Target, an EscF/YscF/HrpA family type III secretion needle subunit from Alteromonadales: MAITWSAIEHKVYDTDKGNLKTVSTELQEVADATAGTLDSALADLKNDPNNPAMLANFQASVNEYSVVMSLVATVQKSIKDAMSTIVQKMG

Starting nanobody (VHH): EVQLVESGGGQVETGGSLRLSCQASGSTFSKYAMAWFRQRPGKEREFVATILPITRATTYGSSVKGRFTISRDNAKSTVYLQMNSLKPEDTAVYYCYADGAGLKSWGQGTQVTVSS

Folding the sequences together gives this model.
């Protein structure tokens, strides 16, 4: 019998909807948006390179992107750990 | 590195509300992504909510979206989780989490019990 994503998601998050897909998708969308914000901040800095406000904005954008990527990894690990536990219990 | 202490857990009836707090100590709270995770009985730890440090953008797990609200007060180095319309399946140990780009800190957790 094949393991379905719905059965895994119910065990992990106790939900009958695509919570696994939804959480992963929403976090990836935030990461993409922060990457876009970082690109914009870099462009602004290149356009006005001696402006301290542009440098501060760029540095803040780098920081936010970095923490988002670390958070995504942490959430993905918790999902992977839960999936591993479910697979072990099925075998 | 940052140290985290959760508070506000307890027992509440179905349909009730609780507000969790997480007090951070240490430097640079304002640069950390703050999040809540929970571990329900017999389950692995799962993501609940996060709030980013600069944009304040939030993301929620689908099982809590619309019922829970995460917020932060950088002046008080505190993150909150307002939990409304609580259900028995929300019973869990709730953990505060801080991420400073690989500098990860977890609180020790606070128990939330939702009775029918």
């Amino acid at each position: 019998m094949a393991i379905t994503w719905s059965a895994i998601e119910h065990k992990v998050y106790d939900t009958d909807k695509g919570n696994l897909k939804t959480v992963s998708t929403e976090l990836q969308e935030v990461a993409d948006a922060t990457a876009g914000t970082l690109d914009s901040a870099l462009a602004d800095l290149k356009n006005d390179p001696n402006n301290p406000a542009m440098l501060a904005n760029f540095q803040a954008s780098v920081n936010e992107y970095s923490v988002v990527m670390s958070l995504v990894a942490t959430v993905q690990k918790s999902i992977k750990d839960a999936m591993s536990t479910i697979v072990q219990k099925m075998g | 590195e940052v140290q985290l202490v959760e508070s506000g857990g307890g027992q509440v009836e179905t349909g009730g509300s609780l507000r969790l707090s997480c007090q951070a100590s240490g430097s640079t709270f304002s640069k950390y992504a703050m999040a809540w995770f929970r571990q329900r009985p017999g389950k692995e730890r799962e993501f609940v909510a996060t709030i980013l440090p600069i944009t304040r953008a939030t993301t929620y797990g689908s099982s809590v979206k619309g019922r829970f609200t995460i917020s932060r007060d950088n002046a008080k180095s505190t993150v909150y989780l307002q939990m409304n319309s609580l259900k028995p399946e929300d019973t869990a140990v709730y953990y505060c989490y801080a991420d400073g780009a690989g500098l990860k800190s977890w609180g020790q957790g606070t128990q939330v019990t939702v009775s029918s």

The site lay along the target's helices, where a hydrophobic stretch (V23, L27, V67, V68, L71, V75) was bordered by polar residues such as E26, N63, E64, S70 and T74. The nanobody met it with all three CDRs and part of its framework. All structures and effects on binding were computed, and none was checked by experiment.

Numbering runs sequentially along each chain, without an antibody numbering scheme. Every edit was to the binder, and each step was compared with the parent, the best design up to that point.

## Step 1: CDR3

D99N + G102L was computed to be strongly unfavorable. Binder D99 had rested against target S70 and hydrogen-bonded to it, while G102 had no lasting contact. The variant could not be placed reliably on the target. Removing the charge or stiffening the loop with leucine may have been responsible.

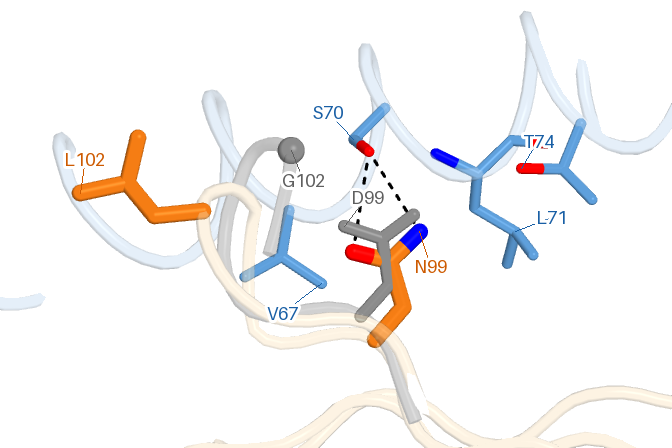
D99N + G102L near target V67, S70, L71 and T74, with old side chains gray, new ones orange and target residues blue. The close-ups each come from a single predicted structure, whose polar contacts are dashed; the description keeps to bonds found in a majority of the models.

## Step 2: CDR2

For I54Y + T55D, the computed effect was unfavorable. Binder I54 had lain against target A60 and E64, and both I54 and T55 had hydrogen-bonded to E64. No dependable binding geometry emerged. Aspartate beside a glutamate could be repulsive, although the bulky tyrosine might also have interfered.

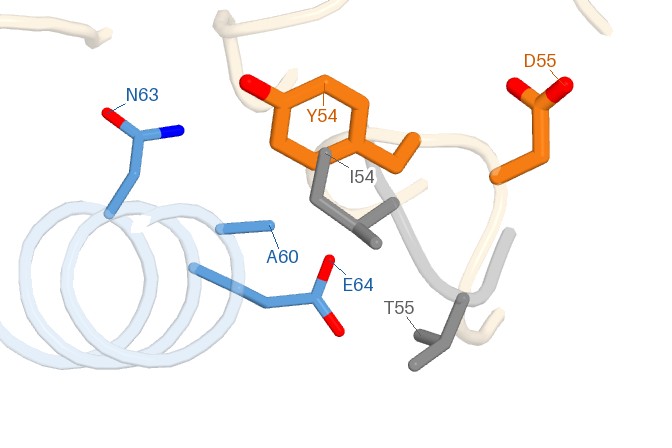
I54Y + T55D, overlaid on the parent's pose, near target A60, N63 and E64.

## Step 3: CDR1 and CDR3

A33M + Y97F came out as strongly unfavorable in the calculation. Binder A33 had touched target V67, and Y97 had covered target L71 and T74, hydrogen-bonding to the latter. The variant's placement was uncertain. Methionine may have crowded a space suited to alanine, while phenylalanine lacked the bonding hydroxyl.

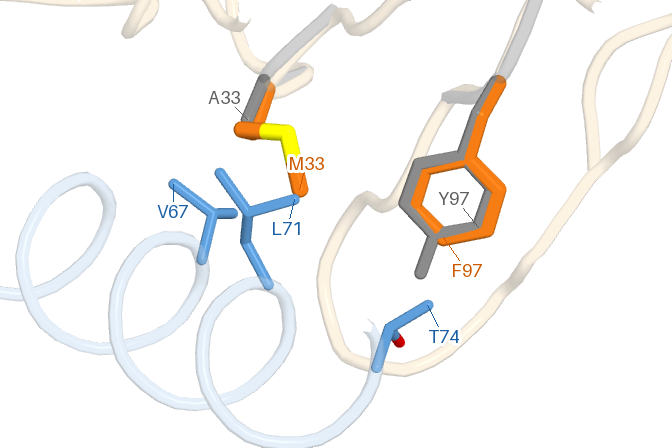
A33M + Y97F, overlaid on the parent's pose, near target V67, L71 and T74.

## Step 4: CDR1 and CDR2

K31R + I54Q was computed to be favorable and gave the new parent. In CDR1, R31 kept the backbone hydrogen bond to target N63. In CDR2, Q54 preserved isoleucine's contacts with target A60 and E64 and added hydrogen bonds to target N57 and S61. The longer reach of its amide plausibly helped, but the edits were not tested separately.

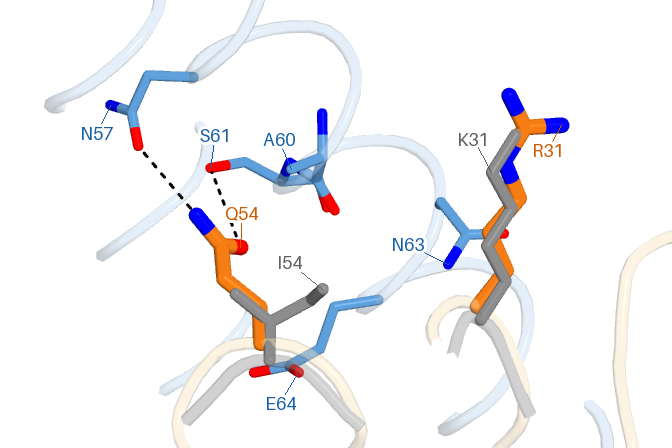
K31R + I54Q beside target N57, A60, S61, N63 and E64.

## Step 5: CDR2

The calculation rated P53A + T55D strongly unfavorable. Binder P53 had nestled against target E64 and V67, with T55 hydrogen-bonded to E64. As in step 2, a variant carrying T55D had no trustworthy pose. Charge repulsion again seemed plausible, and losing proline could also have loosened the loop.

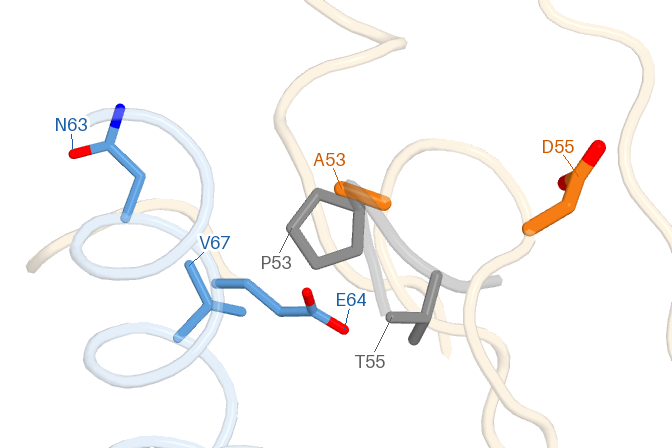
P53A + T55D beside target N63, E64 and V67.

## Step 6: CDR2 and CDR3

T59V + G100F was computed to be unfavorable. Binder T59 had contacted target E26 and L27, but valine retained only L27. Position 100 went from grazing target V67 to leaning on N63. Elsewhere, binder P53 lost contact with target E64, Q54 lost its hydrogen bond to N57, and D99 sat less closely against S70. These scattered losses suggested that the binder had shifted, perhaps to accommodate the ring.

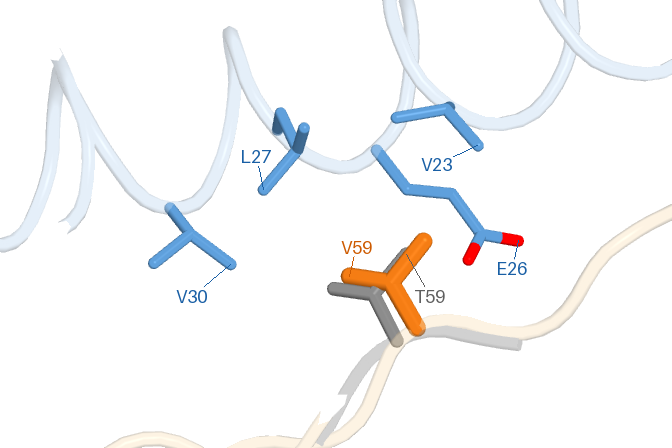
T59V beside target V23, E26, L27 and V30.

## Step 7: CDR1 and CDR3

With R31G + D99N, the computed change was unfavorable. Glycine kept the backbone bond to target N63. Binder N99 still hydrogen-bonded to target S70, but lost aspartate's close fit there and its bond to the L71 backbone. Binder P53 also parted from target E64, and K104 lost its bond to T74. Asparagine appeared an incomplete substitute for the carboxylate, though glycine may have contributed.

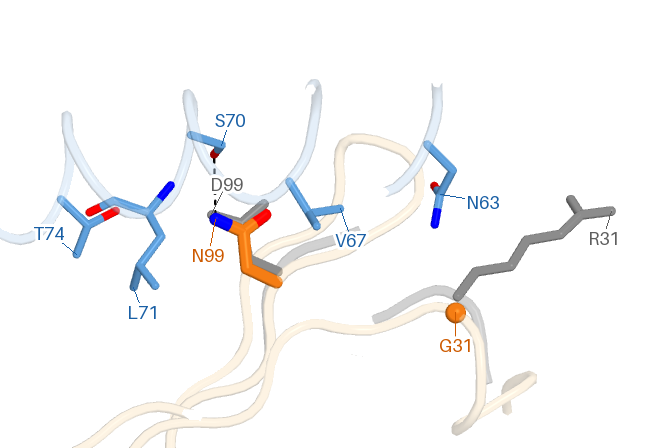
R31G + D99N beside target N63, V67, S70, L71 and T74.

## Step 8: CDR2

T55N + T59Y had a strongly unfavorable computed effect. The binder's threonines had served separate patches, T55 at target E64 and T59 at target E26 and L27. Without them, no reliable complex was obtained. Tyrosine may have been too large for its patch, and asparagine may have bonded less well to E64.

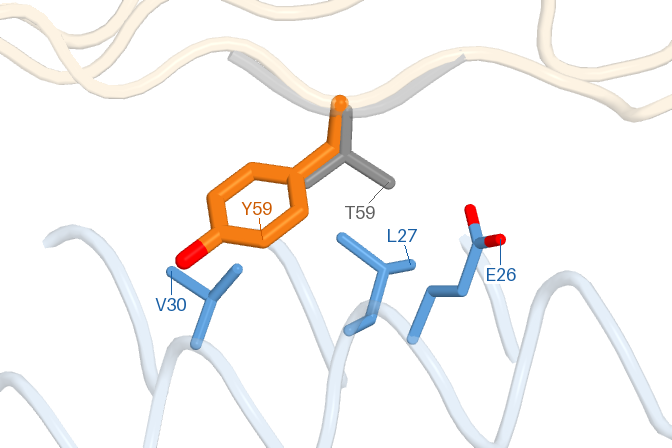
T59Y, overlaid on the parent's pose, near target E26, L27 and V30.

## Step 9: CDR2 and CDR3

P53V + G100E was computed to be strongly unfavorable. Binder P53 had fitted against target E64 and V67, and G100 had only brushed V67. The variant's position on the target was unresolved. Valine could not constrain the backbone as proline did, and glutamate brought bulk and charge near a hydrophobic residue, so either could have mattered.

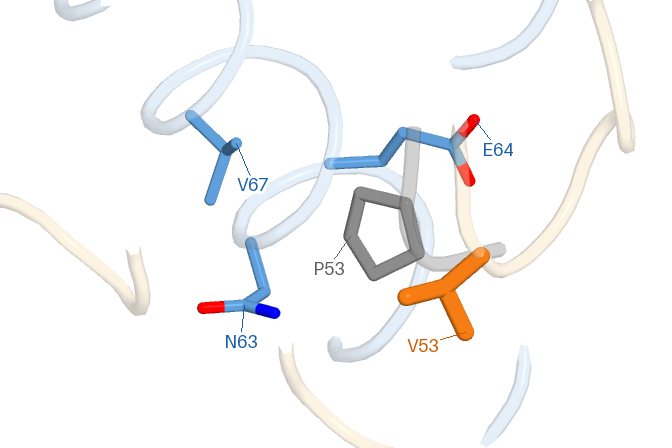
P53V beside target N63, E64 and V67.

## Step 10: CDR2

The computed result for P53A + Q54M was strongly unfavorable. It removed the proline that met target E64 and V67, along with the amide that bonded to target N57 and S61. Like the earlier variants lacking P53, this one had no convincing pose. That pattern suggested that proline shaped the loop, although it was never replaced alone.

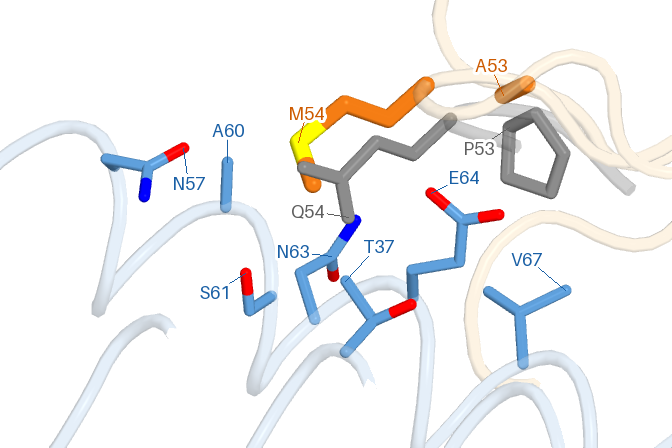
P53A + Q54M beside target T37, N57, A60, S61, N63, E64 and V67.

## Step 11: CDR3

D99L + G100L was also computed to be strongly unfavorable, and its placement remained in doubt. Leucine's side chain could not reproduce the hydrogen bonds from binder D99 to target S70 and the L71 backbone. The neighboring leucine replaced a glycine that had scarcely reached target V67, possibly restricting the loop.

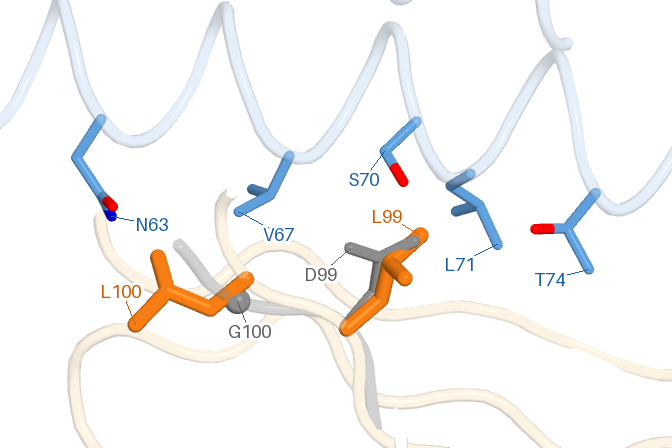
D99L + G100L, overlaid on the parent's pose, near target N63, V67, S70, L71 and T74.

## Step 12: CDR2

Q54L + T59V was computed to be favorable, and both edits were carried forward. Binder L54 gave up glutamine's side-chain hydrogen bonds but lay across target A60, S61 and E64, keeping the backbone bond to E64. Binder V59 held target E26 and L27 and also reached V30, while P53 lost contact with E64.

Broader nonpolar contact apparently outweighed the lost bonds. T59V had fared differently in step 6, which suggested that its effect depended on its partner or that G100F had caused that setback.

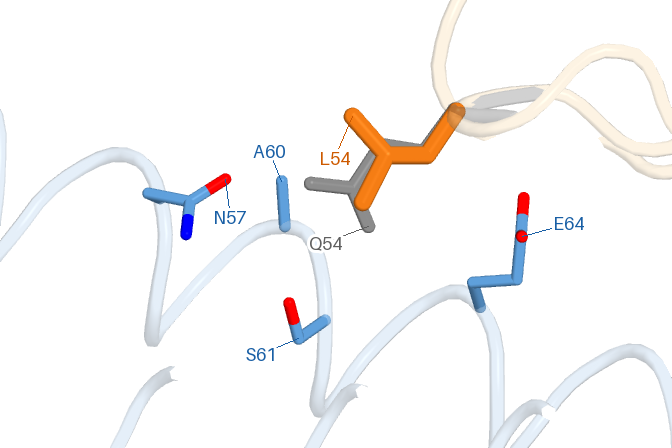
Q54L beside target N57, A60, S61 and E64.

## Step 13: CDR1 and CDR3

The calculation found R31G + D99E unfavorable. Binder R31 had by now settled against target N63, and glycine kept only the backbone bond. Binder E99 preserved the charge and the contacts with target S70, but missed the L71 backbone. Aspartate's length may therefore have mattered, although R31G, shared with step 7, could have explained both results.

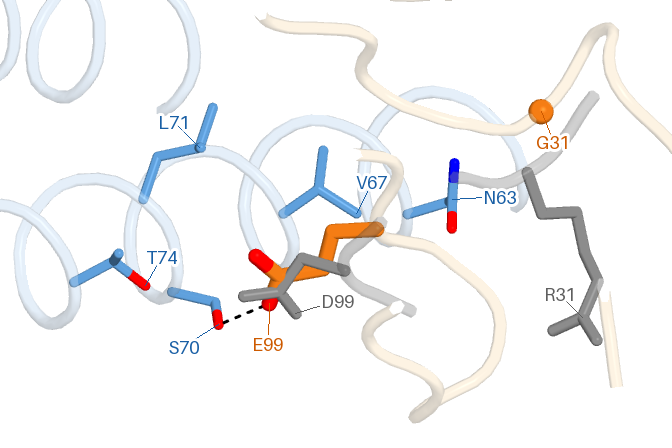
R31G + D99E beside target N63, V67, S70, L71 and T74.

## Step 14: CDR2 and CDR3

T55N + G100Q was computed to be strongly unfavorable. Binder T55 had gripped target E64 through both backbone and side chain, whereas G100 had hardly met target V67. No credible pose remained to inspect. Weaker bonding to E64 may have combined with the cost of giving position 100 a side chain.

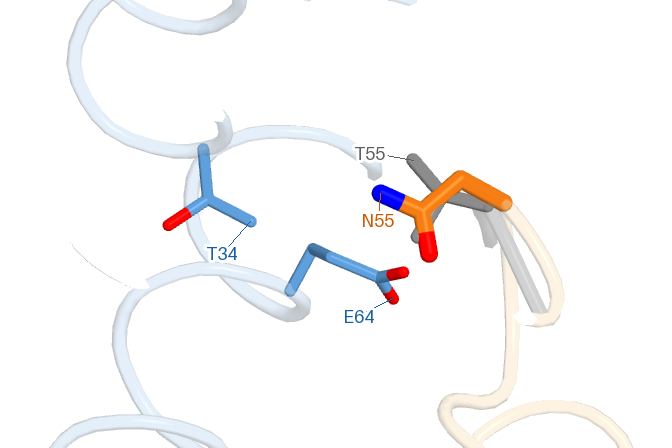
T55N beside target T34 and E64.

## Step 15: CDR2 and CDR3

For L54I + Y97F, the computed outcome was unfavorable. Binder I54 retained its contacts with target E64 but lost A60 and S61, perhaps because isoleucine branches closer to the backbone. Binder F97 still covered target L71 and T74 but lost the hydrogen bond to T74. Since the pose survived Y97F here, A33M became the likelier source of the uncertain placement in step 3.

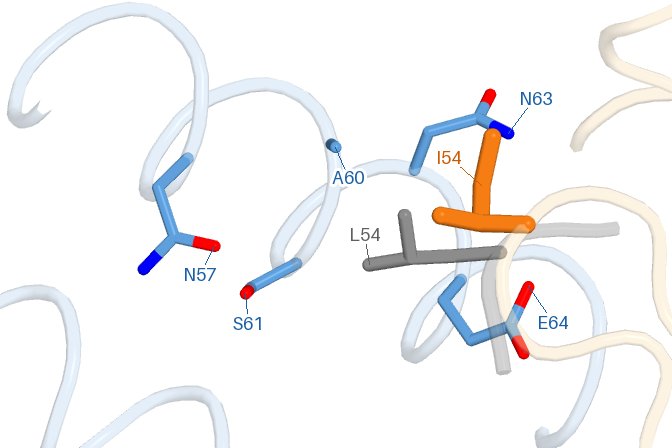
L54I beside target N57, A60, S61, N63 and E64.

## Step 16: CDR1 and CDR2

R31Q + T55N was computed to be unfavorable. Both new residues kept only their backbone bonds, Q31 to target N63 and N55 to target E64. Binder L54 also lost target S61, although P53 regained E64. The lost side-chain contacts suggested that arginine and threonine each did more than hold the backbone in place.

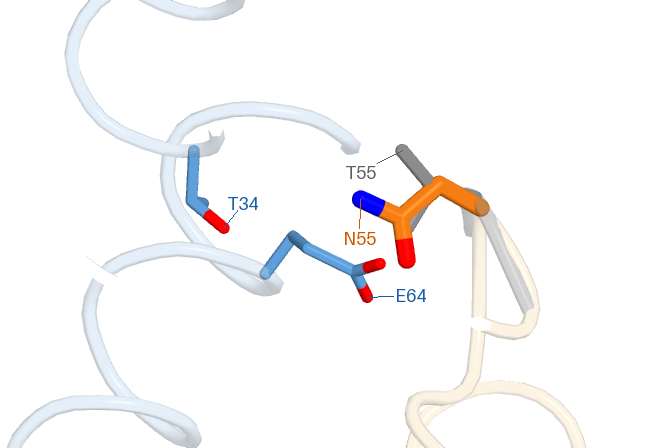
T55N beside target T34 and E64.

## Step 17: CDR2 and CDR3

A57L + G102R was computed to be favorable, and both edits were kept. Binder A57 had only skimmed target V30, whereas leucine rested against it. Position 102 went from a glancing contact with target S70 to no stable contact. Binder P53 regained target E64, and K104 moved its hydrogen bond from target T74 to S70. Better coverage of hydrophobic V30 was the simplest explanation, while the contacts showed no direct role for arginine.

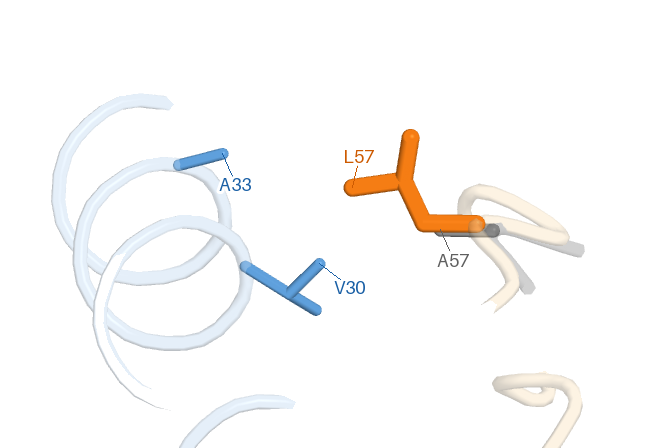
A57L beside target V30 and A33.

## The resulting design

The best design overall came from step 17: EVQLVESGGGQVETGGSLRLSCQASGSTFSRYAMAWFRQRPGKEREFVATILPLTRLTVYGSSVKGRFTISRDNAKSTVYLQMNSLKPEDTAVYYCYADGARLKSWGQGTQVTVSS

It differed from the start by K31R + I54L + A57L + T59V + G102R. Its computed binding was far more favorable, and its interface was modeled with confidence.

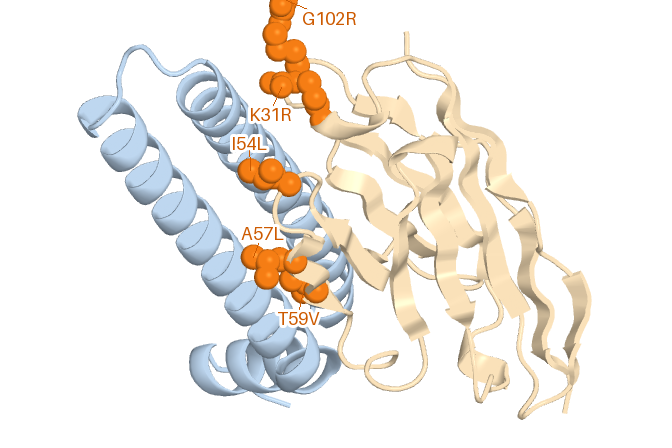
The final complex, with the target pale blue, the binder pale orange and side chains changed from the start as orange spheres.

## What the target wants from a binder

The predictions favored medium-sized aliphatic side chains in CDR2: L54 across target A60, S61 and E64, L57 against V30, and V59 over E26, L27 and V30. Binder A33, P53, L52, T50, F37 and F47 covered the target's hydrophobic stretch, though only the first two were varied.

At the polar positions, the predictions favored particular shapes: binder T55 for target E64, D99 for S70 and the L71 backbone, Y97 with its hydroxyl for T74, and R31 for N63. In the framework, the unvaried K65 formed a salt bridge with target E26, and E44 hydrogen-bonded to T85.

The predictions argued against replacing binder P53 or G100, putting aspartate or asparagine at 55, or swapping D99 or Y97 even for close relatives. Methionine at 33 and tyrosine at 54 or 59 also appeared only in unfavorable variants. Because every edit came with a partner, these preferences remained inferences from pairs.